Variants of a minibinder against an LTXXQ motif family protein

The target was an LTXXQ motif family protein from Flavobacteriaceae, possibly a single domain of it: MKNILITLFALVVSLTTYSQNDKHEKIKTLKIAYITEALDLTTPEAEKFWPIYNTYENEQDKLRSEIHEKRKNIDFETLTESDAKKIIDDMEALAKTRYELNRNYMSELKSVLTSKKIIKLREAEESFKRKMFEEYRKRHRPEGKSKP

The starting binder was: MTLLERRVSELSDKELLEVAKILLEQMKGDIEMGDEEEPSEEVRYLRSFVAPYFPNGYFDNFF

Folding the sequences together gives this model.
């Protein structure tokens, strides 16, 4: 069964990525299954795509953490001009890093996927979030499955 | 039913909460990085159901 082999391959790739004991294991497993199907990834495409996607997601998480740490420590009551200059320089450096990360990611995606699949990826990511959202809302409405 | 709908419906309440927390944390980080988009109504609605599982004030100024 080719569908079974594709599913097993996606699970193996996920487990290999999770060898670092990532607490995001469940969301990555769900994303792998859904996105592979939604984009109709061939086996060669999936093998090249998933390391690129997972690396990008990890780098994005690092950037999110870094920006959070820099912003939470700002104390405007004690801020000197020198401190303010360093904060601005750091924000500019992070913006440059984020831009370059995104540019490199798009370049890597183009080497593996058609432009139609890259656009479909954006749609699939939004659909994934929306479905999680809808399911959570459905389970926590007062009357359960009431119609809108 | 699509495959996504089936997989999502089969999640336990704990698994669904874990995924929702991760998605909201990512959206908050994206806003902190200077994401120019405001949270959608769907995101604000999701926040109302998930916020109690985060520290008090975690989403202040973002949703």

Every structure and binding outcome here was computed, and none was measured.

Round 1 made one replacement, M33E, in the second helix of the starting binder, the first parent. Met33 had rested against target Leu63, Arg64, Ile67 and Arg98. The predicted outcome for binding was a decline, and no reliable pose emerged. Despite the nearby arginines, this site probably needed methionine's flexible nonpolar chain more than a negative charge.

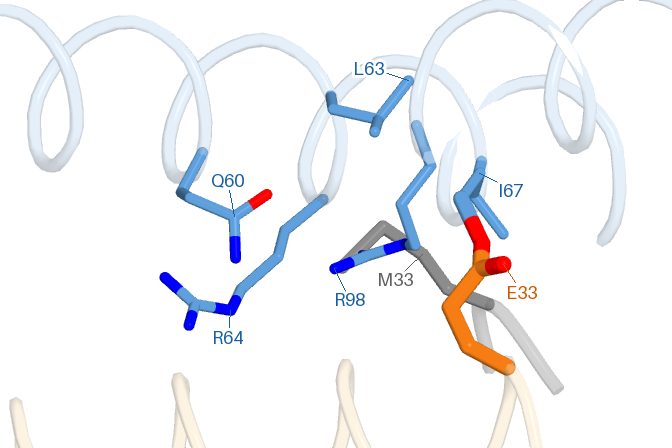
M33E beside target Leu63, Arg64, Ile67 and Arg98, with the old side chain gray, the new one orange and target residues blue. Only one of the repeated predictions is pictured each time, with dashes for its possible hydrogen bonds; a bond that most other predictions lack is treated as absent in the text.

Round 2 tried L17F+E18K+M33D+F49L. Besides Met33, this involved Leu17 and Phe49, both against target Tyr136, and Glu18, which grazed target Lys23 and Lys26. Modelled affinity seemed lower than the parent's. The binder could not be placed with confidence. Another acid at position 33 was a plausible cause, though the other replacements could have contributed.

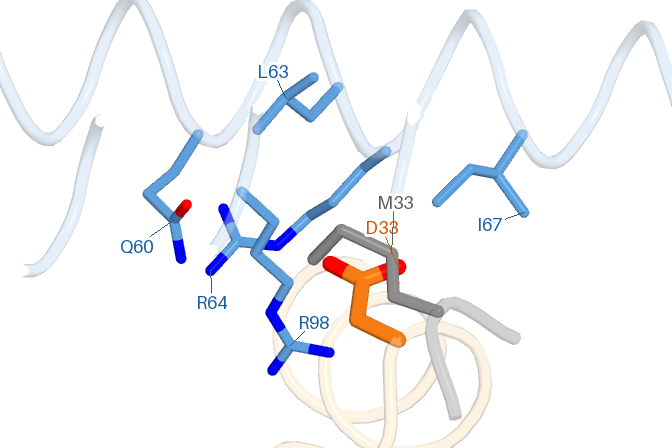
M33D, overlaid on the parent's pose, near target Leu63, Arg64, Ile67 and Arg98.

Round 3 made G34E at a loop glycine with no steady target contact. Put simply, the binder was predicted to hold as before. Glu34 only brushed target Arg98, apparently too little for the opposite charges to help, and the parent stayed.

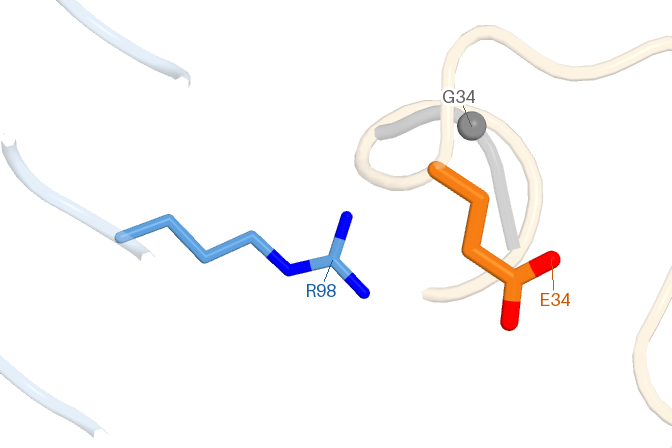
G34E near target Arg98.

Round 4 tested E41D in the third helix, where Glu41 had no lasting contact with the target. The prediction read as probably no real difference. Asp41 also made none, so shortening the acid likely left the interface alone.

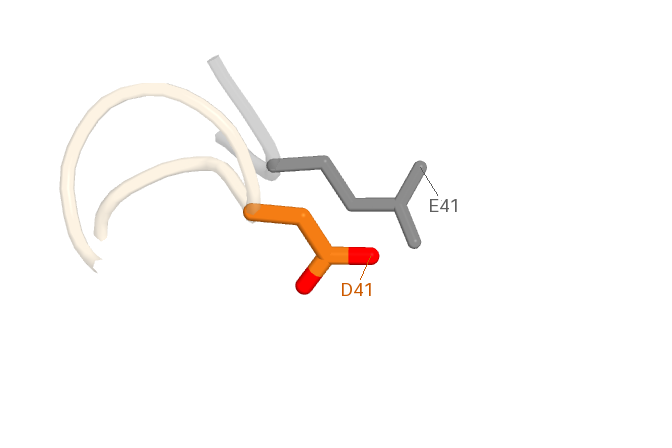
E41D, with no target residue near enough to draw.

Round 5 introduced E18Q, removing a charge that skimmed target Lys23 and Lys26. The computed outcome for binding was no change. Gln18 held no steady contact, suggesting that the loose attraction to those lysines had been worth little.

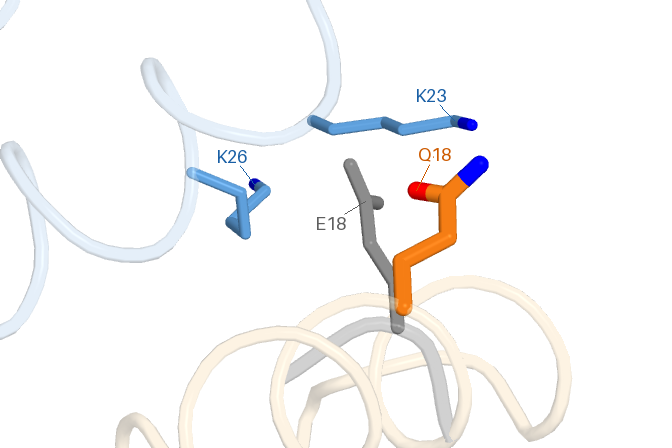
E18Q near target Lys23 and Lys26.

Round 6 made S9K in the first helix, where Ser9 had a backbone hydrogen bond to target Arg139. Predicted affinity appeared to match the parent's. Lys9 came near the like charge of target Lys138 but kept the bond, which presumably needed no particular side chain.

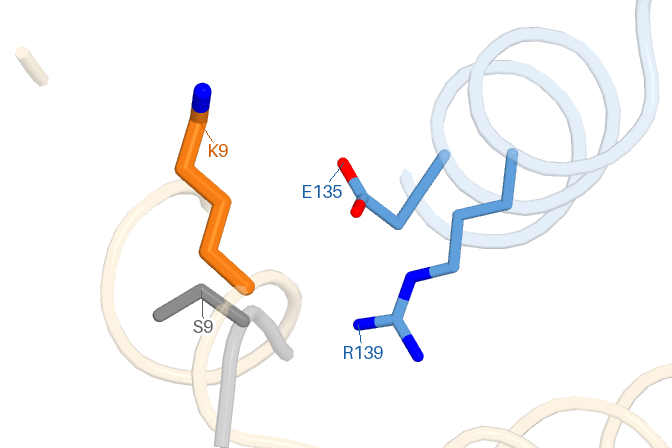
S9K near target Glu135 and Arg139.

Round 7 combined R7E+K28L. Arg7 had leaned on target Ala33, and Lys28 had just reached target His68. In short, the binder was expected to stick as tightly as before. Glu7 grazed target Leu30 and Ala33, Leu28 had no steady partner, and binder Phe62 settled against His68. Both replaced positions looked peripheral.

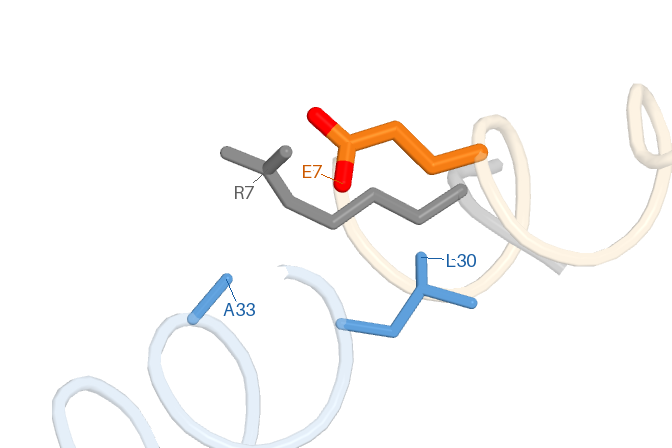
R7E near target Leu30 and Ala33.

Round 8 tried L11W+L17V+I22T+M27D. Leu11 had lain against target Leu30 and Met132, Leu17 against target Tyr136, and Ile22 against target His24 and Ile27, while Met27 had no steady contact. The prediction pointed to a probable loss in affinity. With no dependable pose, the cause stayed open, though crowding at position 11 or reduced nonpolar surface at the others was plausible.

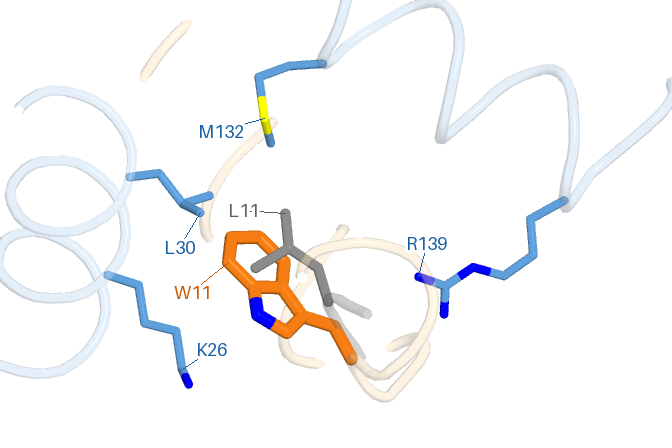
L11W among target Lys26, Leu30, Met132 and Arg139.

Round 9 made S12N+D13S. Both old residues had held target Arg139, Ser12 by a backbone hydrogen bond and Asp13 by a salt bridge. The result for predicted binding was no change. Each new residue only brushed the arginine. The lost links may have been worth little because water competes well for exposed polar groups.

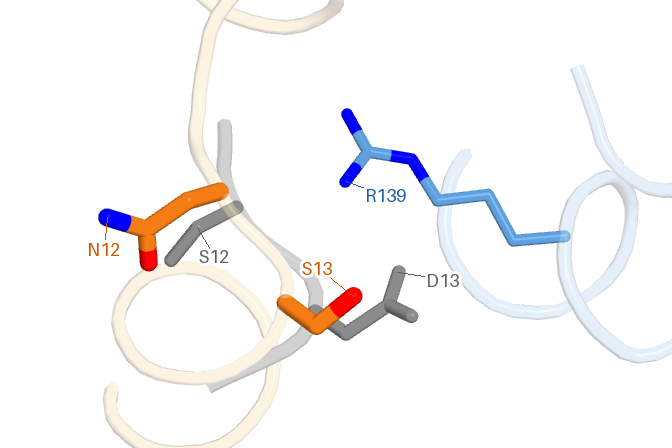
S12N+D13S beside target Arg139.

Round 10 tested S9R+L11V+I22H+M33W. Ser9 and Leu11 had backbone bonds to target Arg139, and Leu11, Ile22 and Met33 had covered target residues including Leu30, Ile27 and Leu63, respectively. Computed affinity appeared to fall below the parent's. No trustworthy pose was available to explain why, but altering three nonpolar contacts at once may have spoiled the fit.

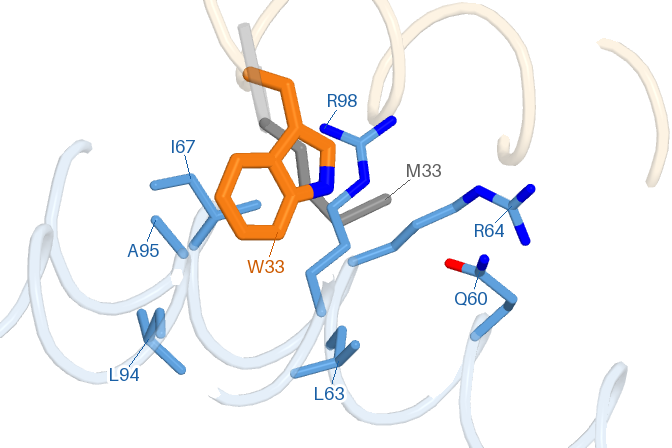
M33W among target Leu63, Arg64, Ile67, Leu94 and Arg98.

Round 11 paired L4F+G34S. Leu4, in the first helix, had sat against target Tyr34, Phe128 and Lys131, while Gly34 had no steady partner. Put plainly, the binder was predicted to stick far more tightly, and it became the parent. Phe4 kept those neighbours and added target Ala33 and Met132, whereas Ser34 only grazed target Arg98. Binder Glu42 gained a salt bridge to target Arg130 as binder Glu5 lost one to target Lys131. The larger ring probably filled its partly aromatic pocket better, although neither replacement was tested alone.

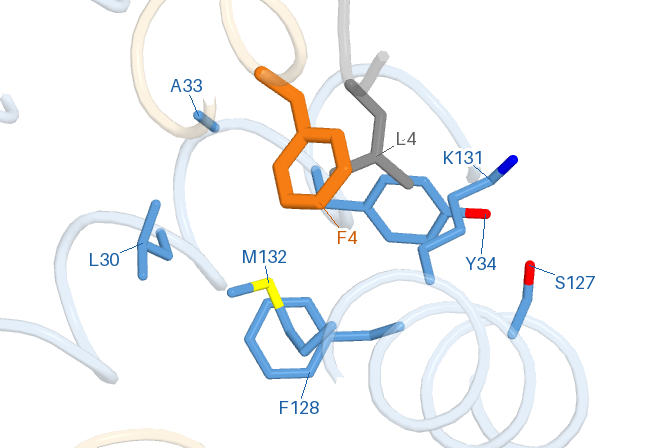
L4F among target Ala33, Tyr34, Phe128, Lys131 and Met132.

Round 12 applied L3F+E18D+L23A+Y53F to the new parent. Leu3 had touched target Ala33, and Glu18 had skimmed target Lys23. Leu23 had nestled against target Phe128, Met132 and Phe133. Tyr53 had met target Tyr136, His140 and Pro142, hydrogen bonding to the histidine's backbone. The prediction indicated a probable large loss in affinity, with no credible pose. Alanine lacks most of leucine's packing surface, and phenylalanine lacks tyrosine's hydroxyl, so either could have mattered, but the effects were inseparable.

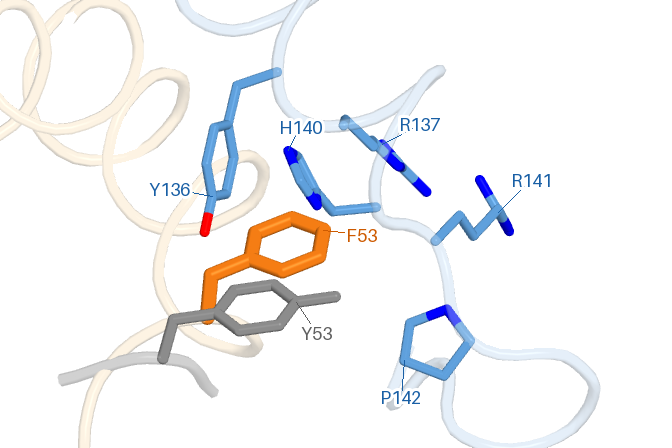
Y53F, overlaid on the parent's pose, near target Tyr136, Arg137, His140 and Pro142.

Round 13 made F49L alone. Phe49, in the third helix, had pressed on target Phe133, Glu134 and Arg137. The predicted outcome for binding was an improvement, and the replacement was carried forward. Leu49 kept the first two contacts, while binder Leu46, Tyr53 and Phe54 gained contacts with target Lys129, Arg137 and Tyr136, respectively. A smaller side chain perhaps let its neighbours settle closer. Its presence in round 2, on an earlier parent, showed that a losing combination could contain a useful replacement.

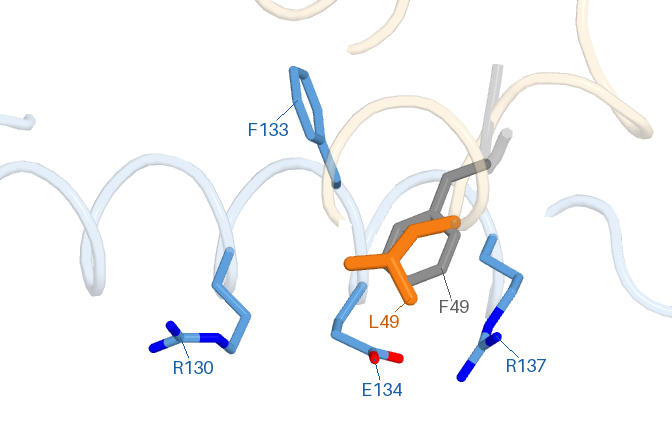
F49L beside target Arg130, Phe133, Glu134 and Arg137.

Round 14 repeated S9K, with Ser9 now only grazing target Arg139. Modelled affinity seemed level with the parent's. Lys9 touched the arginine just as lightly, again suggesting that this side chain mattered little, and serine stayed.

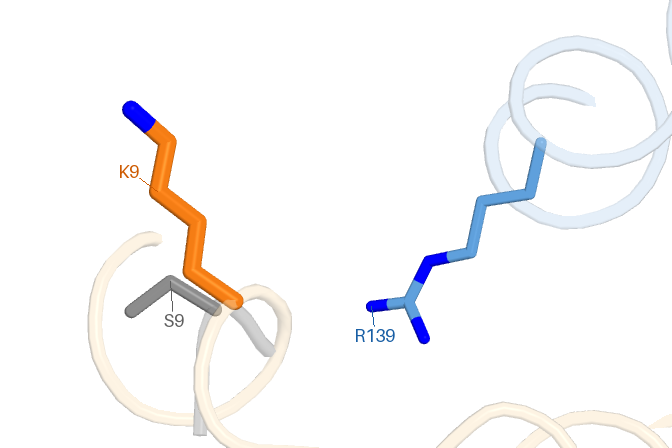
S9K near target Arg139.

Round 15 tried F4R+L17Q+A20L+F54M. Phe4 had occupied the pocket around target Tyr34 and Phe128, Ala20 had touched target Phe133, and Leu17 and Phe54 had met target Tyr136. Simply put, the binder was predicted to hold less tightly. Arg4 kept Tyr34 but turned toward target Glu37 and Ala38, leaving Phe128 and Met132. Gln17 loosened from Tyr136, Met54 kept it, and Leu20 added it. Vacating the nonpolar pocket was a likely cost, though not an isolated one.

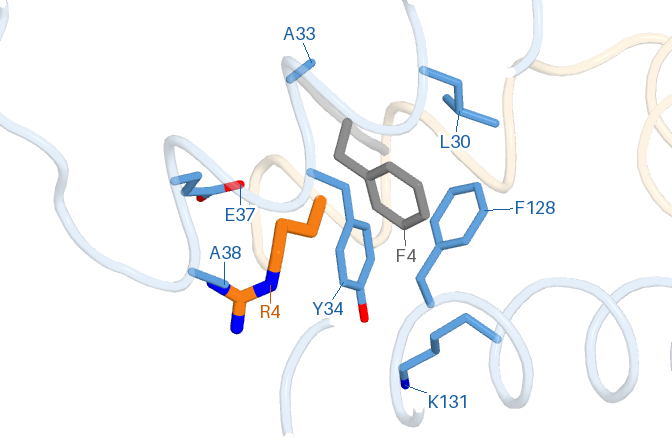
F4R among target Ala33, Tyr34, Glu37, Ala38 and Phe128.

Round 16 made F4M+L16M, changing the same pocket residue along with Leu16, which had lain along target Glu135, Tyr136 and Arg139. The computed verdict was probably a large loss in affinity. Met4 kept most of the pocket but lost target Ala33, and Met16 traded target Glu135 for Met132. Binder Leu11 and Leu23 also came off target Leu30 and Phe128, respectively. Flexible methionines may have supported the packing less well, but these modest shifts did not fully explain the size of the drop.

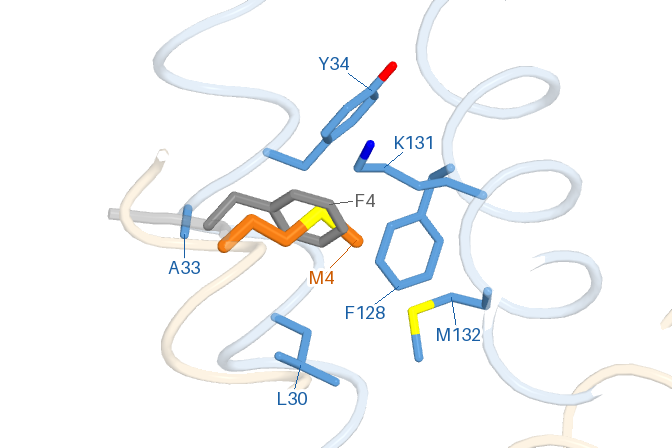
F4M among target Ala33, Tyr34, Phe128, Lys131 and Met132.

Round 17 introduced A20V in the second helix, where Ala20 had touched target Phe133. The modelled result for binding was an improvement, and this variant became the parent. Val20 reached both Phe133 and target Tyr136, probably filling spare room beside their rings with its extra methyl groups. Leucine had reached the same pair in round 15, where the accompanying replacements could have masked any benefit.

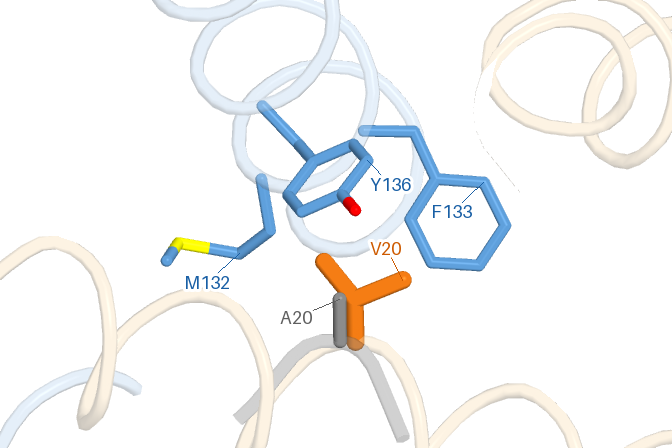
A20V beside target Met132, Phe133 and Tyr136.

Round 18 tested L23D. Leu23 had been surrounded by target Ile27, Phe128, Lys129, Met132 and Phe133. Predicted affinity appeared far lower than the parent's. Asp23 kept only Lys129, forming a salt bridge with it, and the pose shifted, with binder Leu3 and Phe4 both leaving target Ala33. An ion pair apparently could not repay the lost packing and the cost of putting a charge among nonpolar groups.

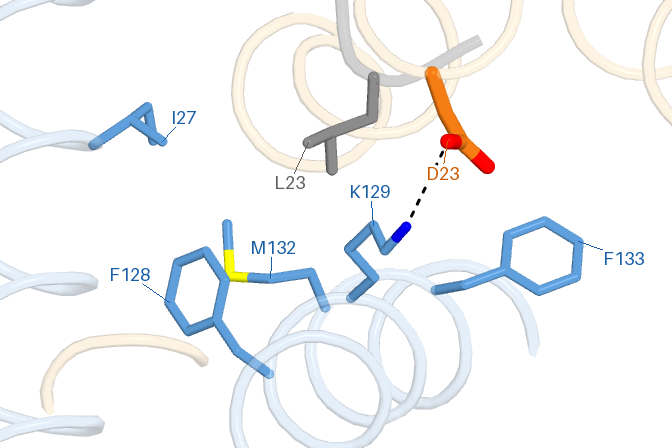
L23D among target Ile27, Phe128, Lys129, Met132 and Phe133.

Round 19 combined M27I+S34N+L46M+R47I. Met27 had touched target Lys129 and Phe133, and Leu46 had touched those and target Arg130. Ser34 had grazed target Arg98, and Arg47 had no steady contact. In brief, the binder was predicted to stick more tightly, and all four replacements were kept. Ile27 retained Phe133, Ile47 brushed it, and Met46 kept leucine's partners. Asn34 hydrogen bonded to Arg98, while binder Glu32 gained a hydrogen bond to target His68 and binder Asp35 a salt bridge to target Arg71. Better polar anchoring around this loop may have helped, but no single replacement could be credited.

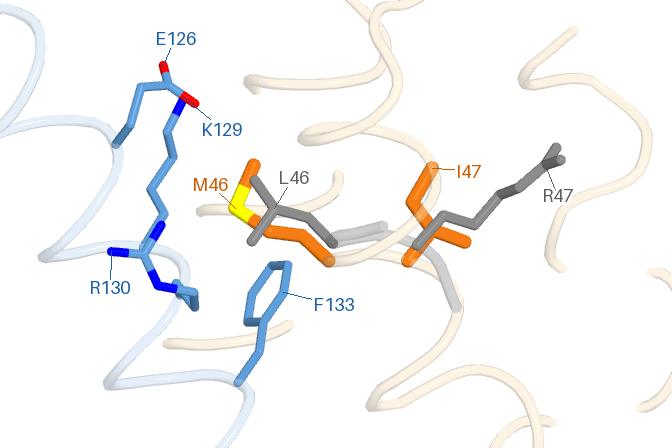
L46M+R47I near target Glu126, Lys129, Arg130 and Phe133.

The best design overall carried L4F+A20V+M27I+G34N+L46M+R47I+F49L and was predicted to bind far better than the start, with a confidently modelled interface. Its sequence was: MTLFERRVSELSDKELLEVVKILLEQIKGDIEMNDEEEPSEEVRYMISLVAPYFPNGYFDNFF

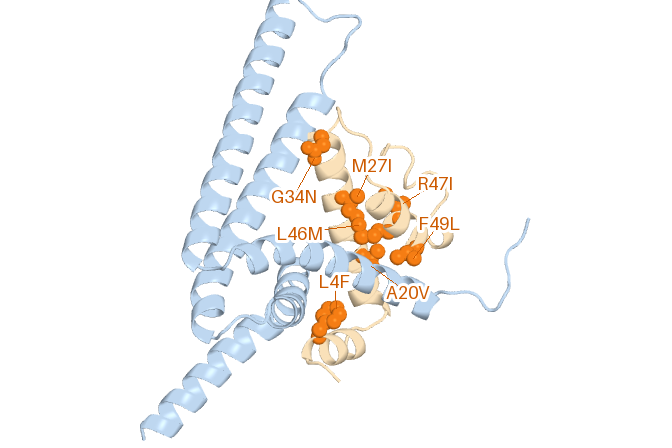
The whole final complex, with the target pale blue, the binder pale orange and side chains that differ from the start as orange spheres.

Taken together, the predictions favored close nonpolar packing along the target helix bearing Phe128, Met132, Phe133 and Tyr136. Single replacements supported leucine over an acid at binder position 23, valine over alanine at 20, and leucine over phenylalanine at 49. They also supported methionine over glutamate at 33, on a separate patch around target Leu63 and Ile67. Combined replacements suggested, less firmly, an aromatic ring at binder position 4, leucine at 16 and tyrosine at 53.

Around that core, the favored design offered polar partners to target side chains, with binder Asn34 meeting Arg98, binder Asp35 meeting Arg71 and binder Glu42 meeting Arg130. Binder positions 7, 9, 12, 13, 18, 28 and 41 each accepted a replacement with little predicted effect. The predictions argued against acids at binder positions 23 and 33, even with a positive target residue nearby, and against combinations that removed the ring at position 4 or stripped nonpolar bulk from the second helix.